The target was the Cyanophage baseplate Pam3 plug gp18 domain-containing protein from Asaia.

Target sequence: MTGIIPLTATPYQTLNIVLDGQNIRLDVQQRRTGVYLNVWLNDVQVVAGALALTDTYIVRAAYLGLPGDFAFIDLQGSDDPDYSGFGTRWFLFYSGA

Starting nanobody binder, numbered sequentially along the chain: QVQLQESGGGLVQAGGSLRLSCAASGSISSFIFLDWDRQAPGKQRELVATILRSGEGLYADSVKGRFTISRDNAKNTVYLQMNSLKPEDTAVYYCNARNFRDGRLRPDYWGQGTQVTVSS

Co-folded model of the target and the binder:
Amino acid sequence: MTGIIPLTATPYQTLNIVLDGQNIRLDVQQRRTGVYLNVWLNDVQVVAGALALTDTYIVRAAYLGLPGDFAFIDLQGSDDPDYSGFGTRWFLFYSGA
Amino acid sequence: QVQLQESGGGLVQAGGSLRLSCAASGSISSFIFLDWDRQAPGKQRELVATILRSGEGLYADSVKGRFTISRDNAKNTVYLQMNSLKPEDTAVYYCNARNFRDGRLRPDYWGQGTQVTVSS
């Protein structure tokens, strides 16, 4: 499965999504130093506070049992994401294994 | 190695349309992102549109609603339909493909570019 996970332009949001048949809860948090992801797989937290860098897989740990990985893409350059540009400039990409 | 070749550029009056093609020498079905960039004289290269392997297209704000990106995997070709062209769209347009390598999204292949000139 490959696609864009729709985000709103807010400093904090939680999404409950099904990715490759797995129940995923995703927190997307703006902090002073950047955007961070928390990920739960079937109600078990498997990622805590992973820094989101543009054009870079965020989790990078297949052994955590996640069916794929996440990355932000920047349509206007190569800058790391900021919440104010979700849905217009920075897009959260998901790709399954 | 997959090679990309752009075509379809030219001179067009403002308000007109052009369709760019990007022909690949091999299969494009595995590339995660297929892009059209452009570069005007004295300006930085900018992303115009990208199409995901899923077929979902994303667009720069300056072209949204006027340009449409598409792909034909059977023909190994990416298209950019450009409608309602403006003089500000004047640029060399480039096709490129991107995949992840070592967890990072990187360009794999680049075209040589096709000139689009929009006269007022």

All structures and binding effects were predicted by computation, and none was measured experimentally.

F100W was predicted to be strongly detrimental to binding relative to the starting design, which remained the incumbent. In CDR3 of the binder, F100 lay against target Y57, A71 and F93. The variant could not be placed reliably on the target, so its contacts were unknown, but the larger indole may have been too bulky for this space.

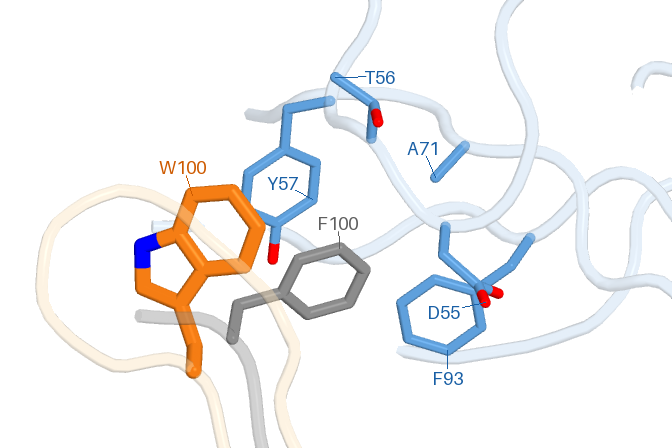
F100W overlaid on the earlier design's pose near target Y57, A71 and F93, with the old side chain gray, the new one orange and target residues blue, as in the other close-ups. These views use one predicted model apiece and draw its polar contacts as dashes; only those that persist from model to model count as bonds in the text.

When edited by F33R/L58I/D102G/G103R, the binder was expected to bind much less strongly, and the variant was discarded. Binder F33 (CDR1) had rested on target I73 and F93, and binder L58 (CDR2) on target I4, L75 and F91. No dependable binding geometry emerged. A charge on this hydrophobic surface was a plausible liability, although no single substitution could be blamed.

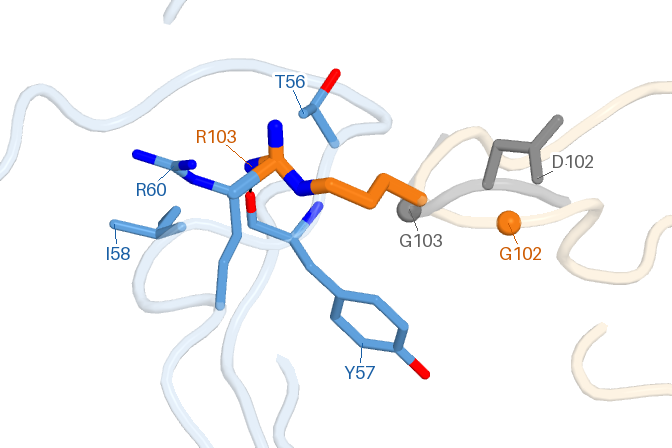
G103R and D102G, shown with target T56, Y57, I58 and R60.

Introduced into CDR3, G103Y was a predicted improvement for binding, and the variant became the incumbent. Glycine had offered only a main-chain hydrogen bond to target Y57. Tyrosine preserved that bond and added side-chain packing against target Y57 and R60. The gain probably came from the ring, whose flat face suits both an aromatic neighbor and an arginine side chain.

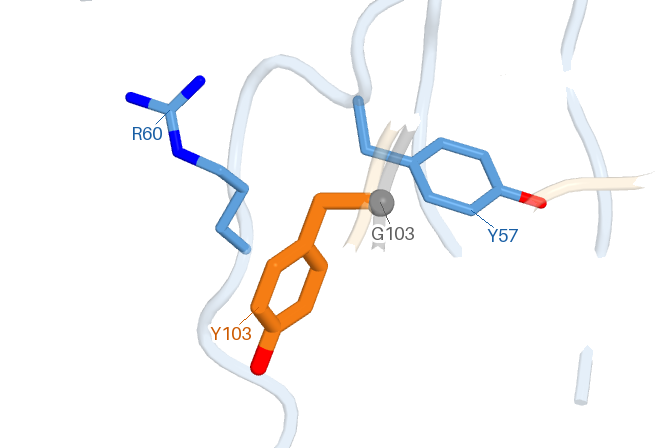
G103Y, shown with target Y57 and R60.

Relative to the incumbent, E56K greatly weakened the modelled association and was not retained. Binder E56 (CDR2) had lain against target I4 and formed a hydrogen bond to its backbone. Lysine kept the packing but lost the bond. A carboxylate can accept a hydrogen bond from a backbone amide whereas an ammonium group cannot, which may explain the loss, together with the reversal of charge.

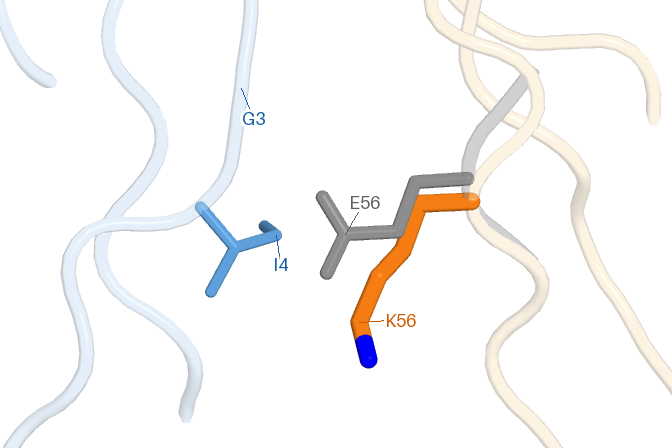
E56K, shown with target G3 and I4.

Judged against the incumbent, the R53T variant had a predicted hold on the target that was neither appreciably firmer nor looser, and R53 was kept. This CDR2 arginine had formed a hydrogen bond with target T2, which the shorter threonine only grazed. The bond therefore appeared to contribute little, as is common for polar contacts that compete with water.

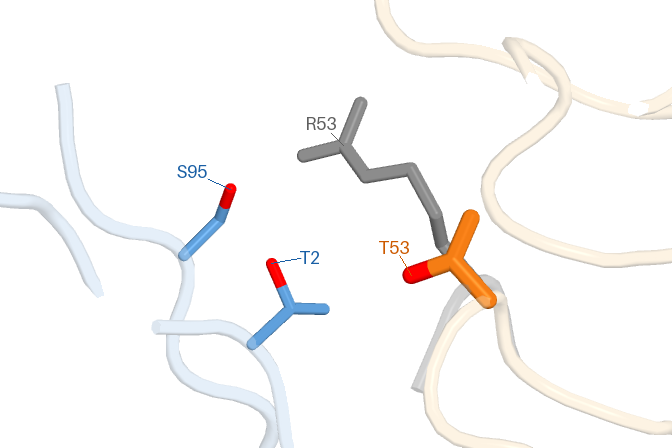
R53T, shown with target T2 and S95.

Within the binder, L58M/F100L/Y103F/L105M sharply decreased the computed affinity, and the incumbent stood. Each substitution altered a contact residue, including CDR3 L105, which had lain against target D55 and shared a main-chain hydrogen bond with it. The resulting complex was too uncertain to interpret. Since all the new side chains were hydrophobic, the result suggested that shape mattered as well as hydrophobicity.

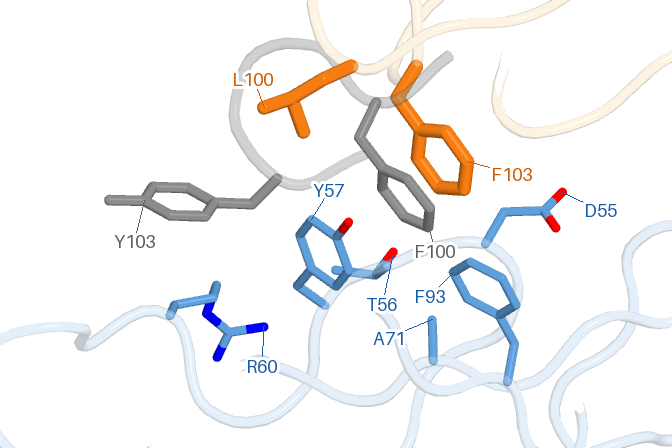
F100L and Y103F overlaid on the earlier design's pose, with target D55, Y57, R60, A71 and F93.

I32V/L52H was likely, relative to the incumbent, to be detrimental to binding and was rejected. Binder I32 (CDR1) had contacted target F93, whereas valine merely brushed target S95. Binder L52 (CDR2) had covered target G3, I4 and F93; histidine kept only F93 and formed a hydrogen bond to target S95. Contact with F93 was also gained by binder L58 and lost by binder F100. The new polar bond apparently did not compensate for the disturbed packing.

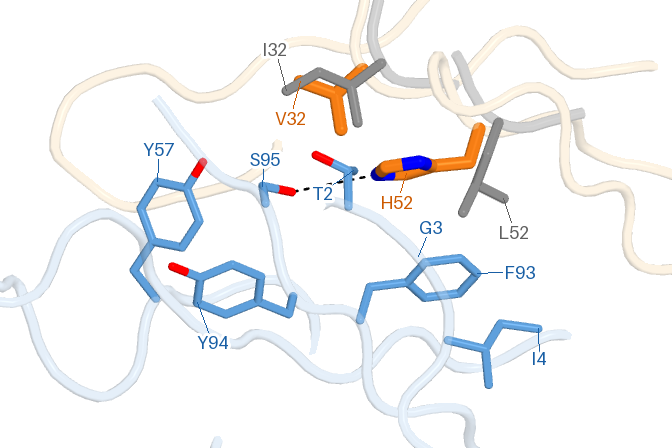
L52H and I32V, shown with target G3, I4, F93 and S95.

With I32N/S54N, the binder was predicted to bind more strongly, and both substitutions were carried forward. Binder N32 still lay against target F93. In CDR2, S54 had scarcely reached target T2, but the longer asparagine settled against it and formed a hydrogen bond to its backbone. This new bond was a plausible source of the gain, although neither substitution was tested alone.

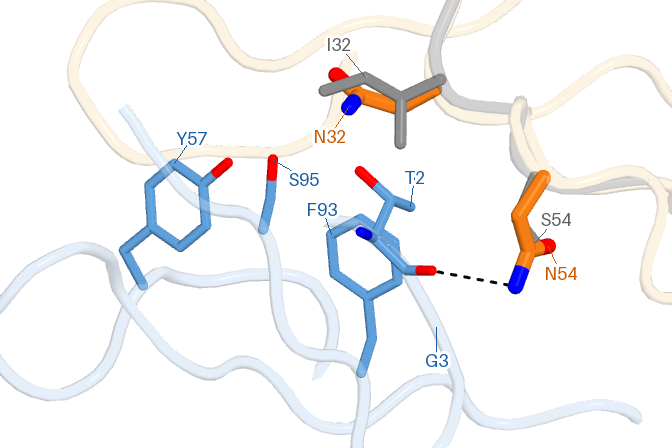
I32N and S54N, shown with target T2, G3, F93 and S95.

Introduced together, T50N/L52H/F100M/Y103H were a severe setback for predicted binding and were dropped. Binder T50 (CDR2) had made only marginal contact with target L75, but binder L52, F100 and Y103 had all provided substantial packing. The variant had no reliable placement on the target. Replacing a leucine and two large rings with more polar or flexible groups may have removed too much complementary surface.

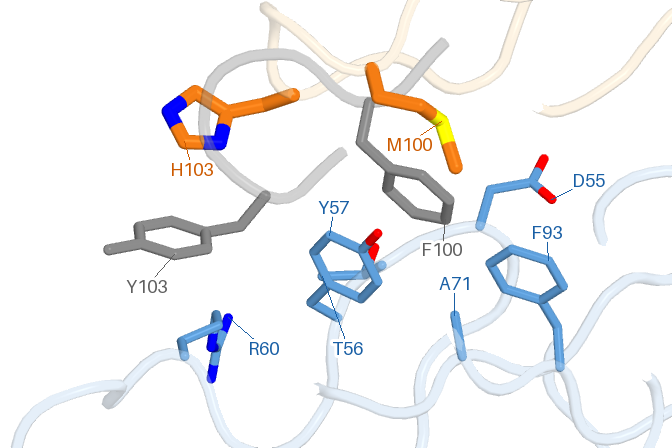
F100M and Y103H overlaid on the earlier design's pose, with target Y57, R60, A71 and F93.

Relative to the incumbent, D102G left the modelled association essentially unaltered and was not adopted. Binder D102 (CDR3) had no persistent target contact, and glycine made only a glancing one with target Y57. The neighboring binder Y103 gained a hydrogen bond to the backbone of target R60, perhaps through greater loop freedom, but this brought no clear advantage.

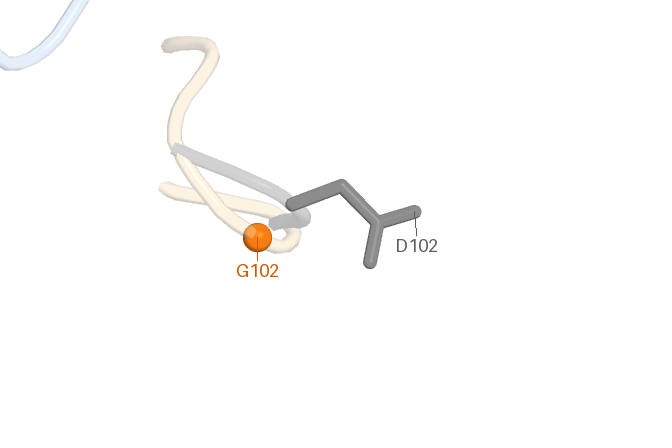
D102G, with no target residue near enough to be drawn.

Judged against the incumbent, the N99A/R101I/D102G/D108L variant had a firmer predicted hold, and it became the new incumbent. None of these CDR3 positions had engaged the target consistently, and afterward only G102 grazed target Y57. Binder Y103 again bonded to the backbone of target R60, while binder N32 lost contact with target F93. The contacts did not explain the gain. Because D102G alone had been neutral, the other substitutions presumably contributed, possibly by changing the loop's conformation or charge.

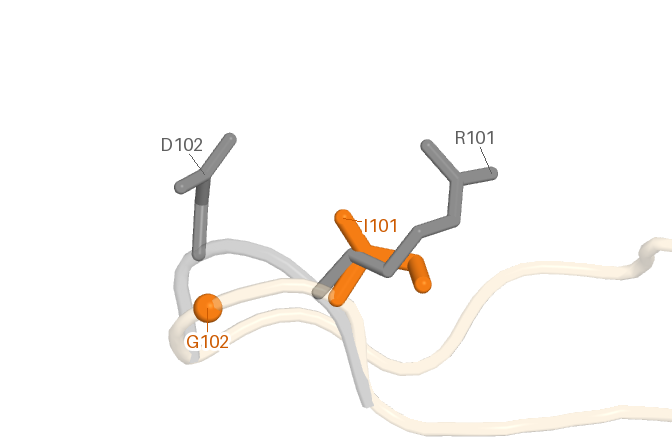
D102G and R101I, with no target residue near enough to be drawn.

Within CDR3, F100Y/L105I decreased the computed affinity, and neither substitution was kept. Binder Y100 still contacted target Y57 and F93 but exchanged target A71 for D55. Binder I105 preserved both the packing and the main-chain hydrogen bond with D55. The added hydroxyl may have shifted the ring away from A71, although a cost from the β-branched isoleucine could not be excluded.

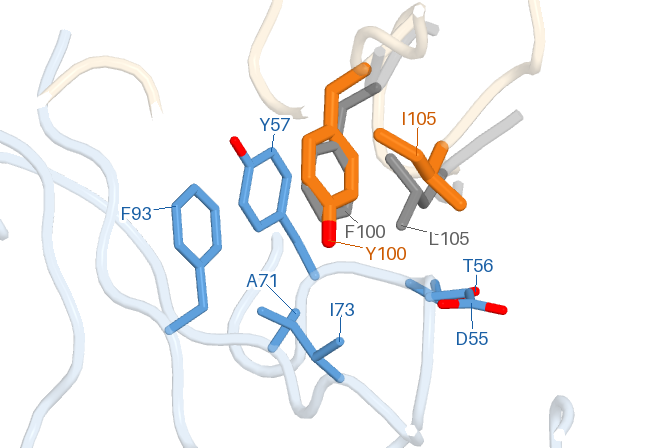
F100Y and L105I, shown with target D55, Y57, A71 and F93.

L52W/R98V/Y103L/R104H was expected to be highly detrimental to binding, leaving the incumbent in place. The CDR3 arginines had been peripheral, with R98 just reaching target I73 and R104 skimming target D55 and T56. No trustworthy complex was obtained. Tryptophan could have crowded the surface at target G3, I4 and F93, and leucine lacked the ring that had engaged target Y57 and R60, but these effects were not separable.

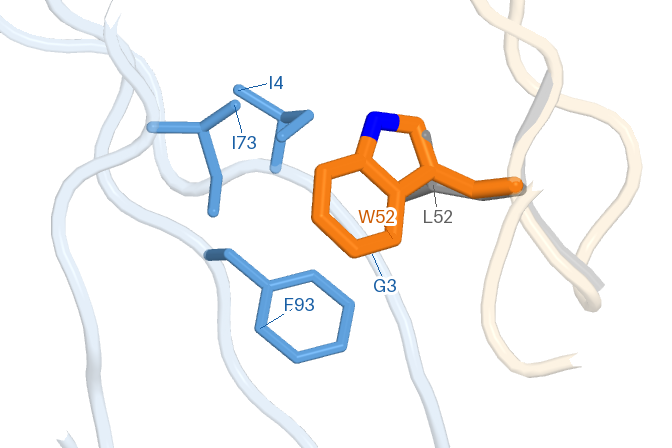
L52W overlaid on the earlier design's pose, with target G3, I4, I73 and F93.

Once edited by F33K/Y103I, the binder was predicted to bind far less strongly, so the variant was set aside. Binder K33 retained contact with target I73 but not F93. Binder I103 kept the main-chain bond to target Y57 and lay against target T56, Y57 and R60, but the hydrogen bond to the R60 backbone disappeared. Both aromatic rings were removed and a charge was brought to a nonpolar patch, and either change could have been costly.

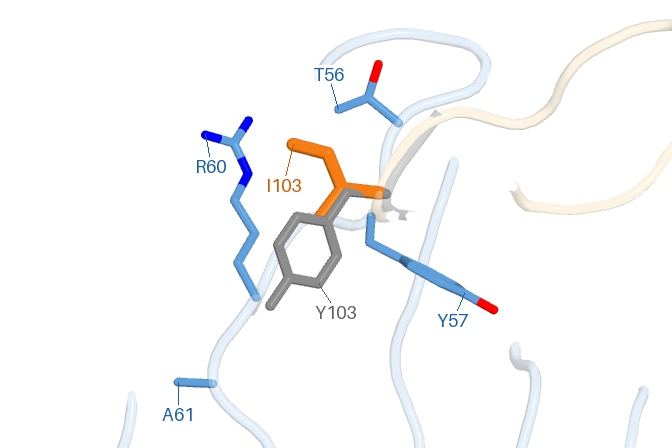
Y103I, shown with target T56, Y57, R60 and A61.

Introduced into the incumbent, Y59H/R98L was a predicted setback for binding and was not carried forward. At binder position 59 (CDR2), histidine touched target L75 as lightly as tyrosine had. Binder L98 lost the arginine's faint contact with target I73, and binder F100 gained one with target T56. These small differences did not account for the decline, which may have reflected how the two residues supported the binding loops.

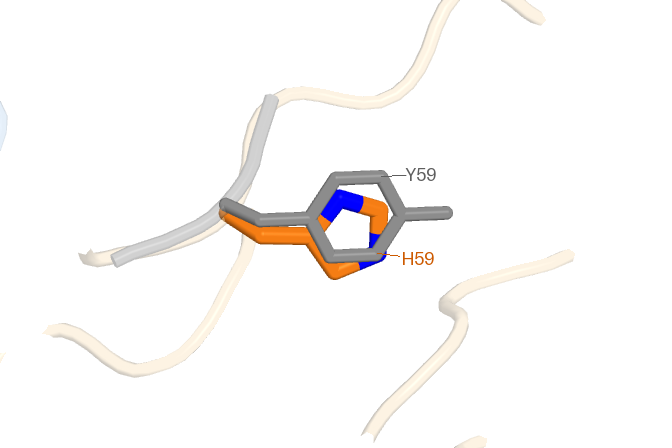
Y59H, with no target residue near enough to be drawn.

Relative to the incumbent, F33H/L52R markedly weakened the computed association and was rejected. Binder F33 and L52 had both rested on target F93, and between them also covered target G3, I4 and I73. The variant's position on the target remained unresolved. Burying polar and charged groups on this nonpolar surface was probably unfavorable, consistent with the earlier variants carrying such groups at either position.

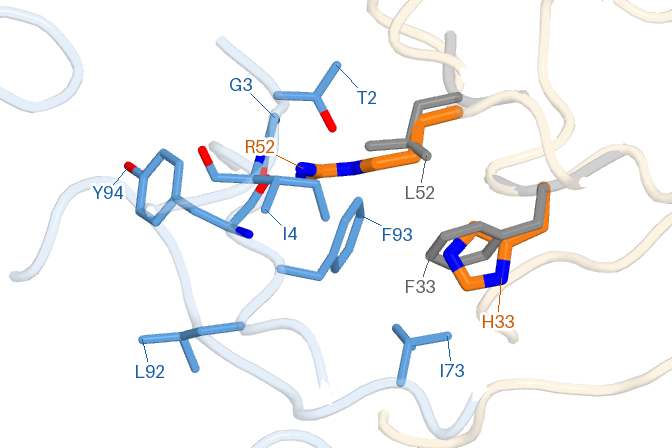
L52R and F33H overlaid on the earlier design's pose, with target G3, I4, I73 and F93.

Judged against the incumbent, the L105K variant had a much looser predicted hold and was discarded. Lysine retained the packing and main-chain hydrogen bond with target D55 and added a salt bridge to it. Binder F100 and Y103 also gained contacts with target T56. The contacts thus offered no explanation for the loss. One possibility was that the salt bridge did not repay the cost of desolvating lysine and giving up leucine's compact nonpolar surface.

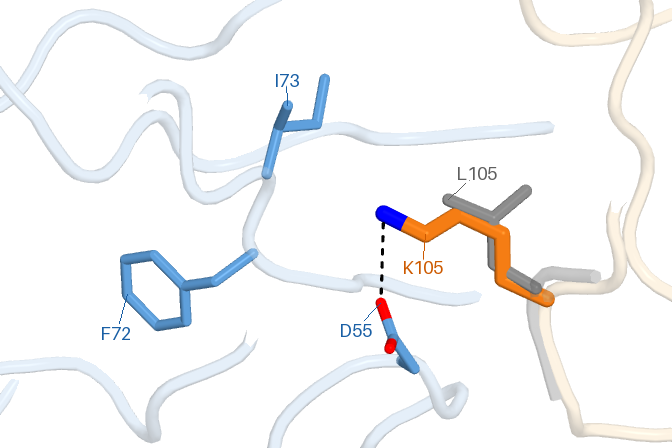
L105K, shown with target D55, F72 and I73.

The best design overall carried I32N/S54N/N99A/R101I/D102G/G103Y/D108L. It was predicted to bind far better than the starting design, and its interface was modelled with confidence.

Final sequence: QVQLQESGGGLVQAGGSLRLSCAASGSISSFNFLDWDRQAPGKQRELVATILRNGEGLYADSVKGRFTISRDNAKNTVYLQMNSLKPEDTAVYYCNARAFIGYRLRPLYWGQGTQVTVSS

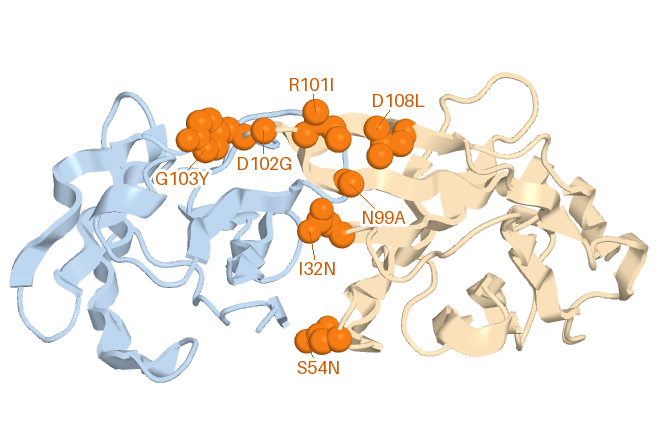
The whole final complex, with the target pale blue, the binder pale orange and side chains that differ from the start as orange spheres.

The predictions favored nonpolar coverage of the target surface formed by I4, I73, L75, F91 and F93. Binder F33, L52 and L58 supplied it, with framework L47 also resting on target L75. Every variant that placed a polar or charged residue at binder position 33 or 52 fared worse, although each carried other substitutions. At the adjoining N-terminal strand of the target, the favored side chains could hydrogen bond to the backbone, with binder N54 engaging target T2 and binder E56 engaging target I4. Binder position 53 tolerated the loss of its hydrogen bond.

In CDR3, the predictions favored phenylalanine at position 100 against target Y57, A71 and F93, tyrosine at 103 against target Y57 and R60, and leucine at 105 beside target D55. Main-chain hydrogen bonds from binder positions 103 and 105 tied the loop to target Y57 and D55, and the uncharged set A99, I101, G102 and L108 was favored as a group despite little direct contact. The clearest substitutions to avoid were tryptophan at binder position 100 and lysine at 56 or 105, each of which greatly reduced predicted binding on its own. An added hydrogen bond or salt bridge did not by itself signal a better design.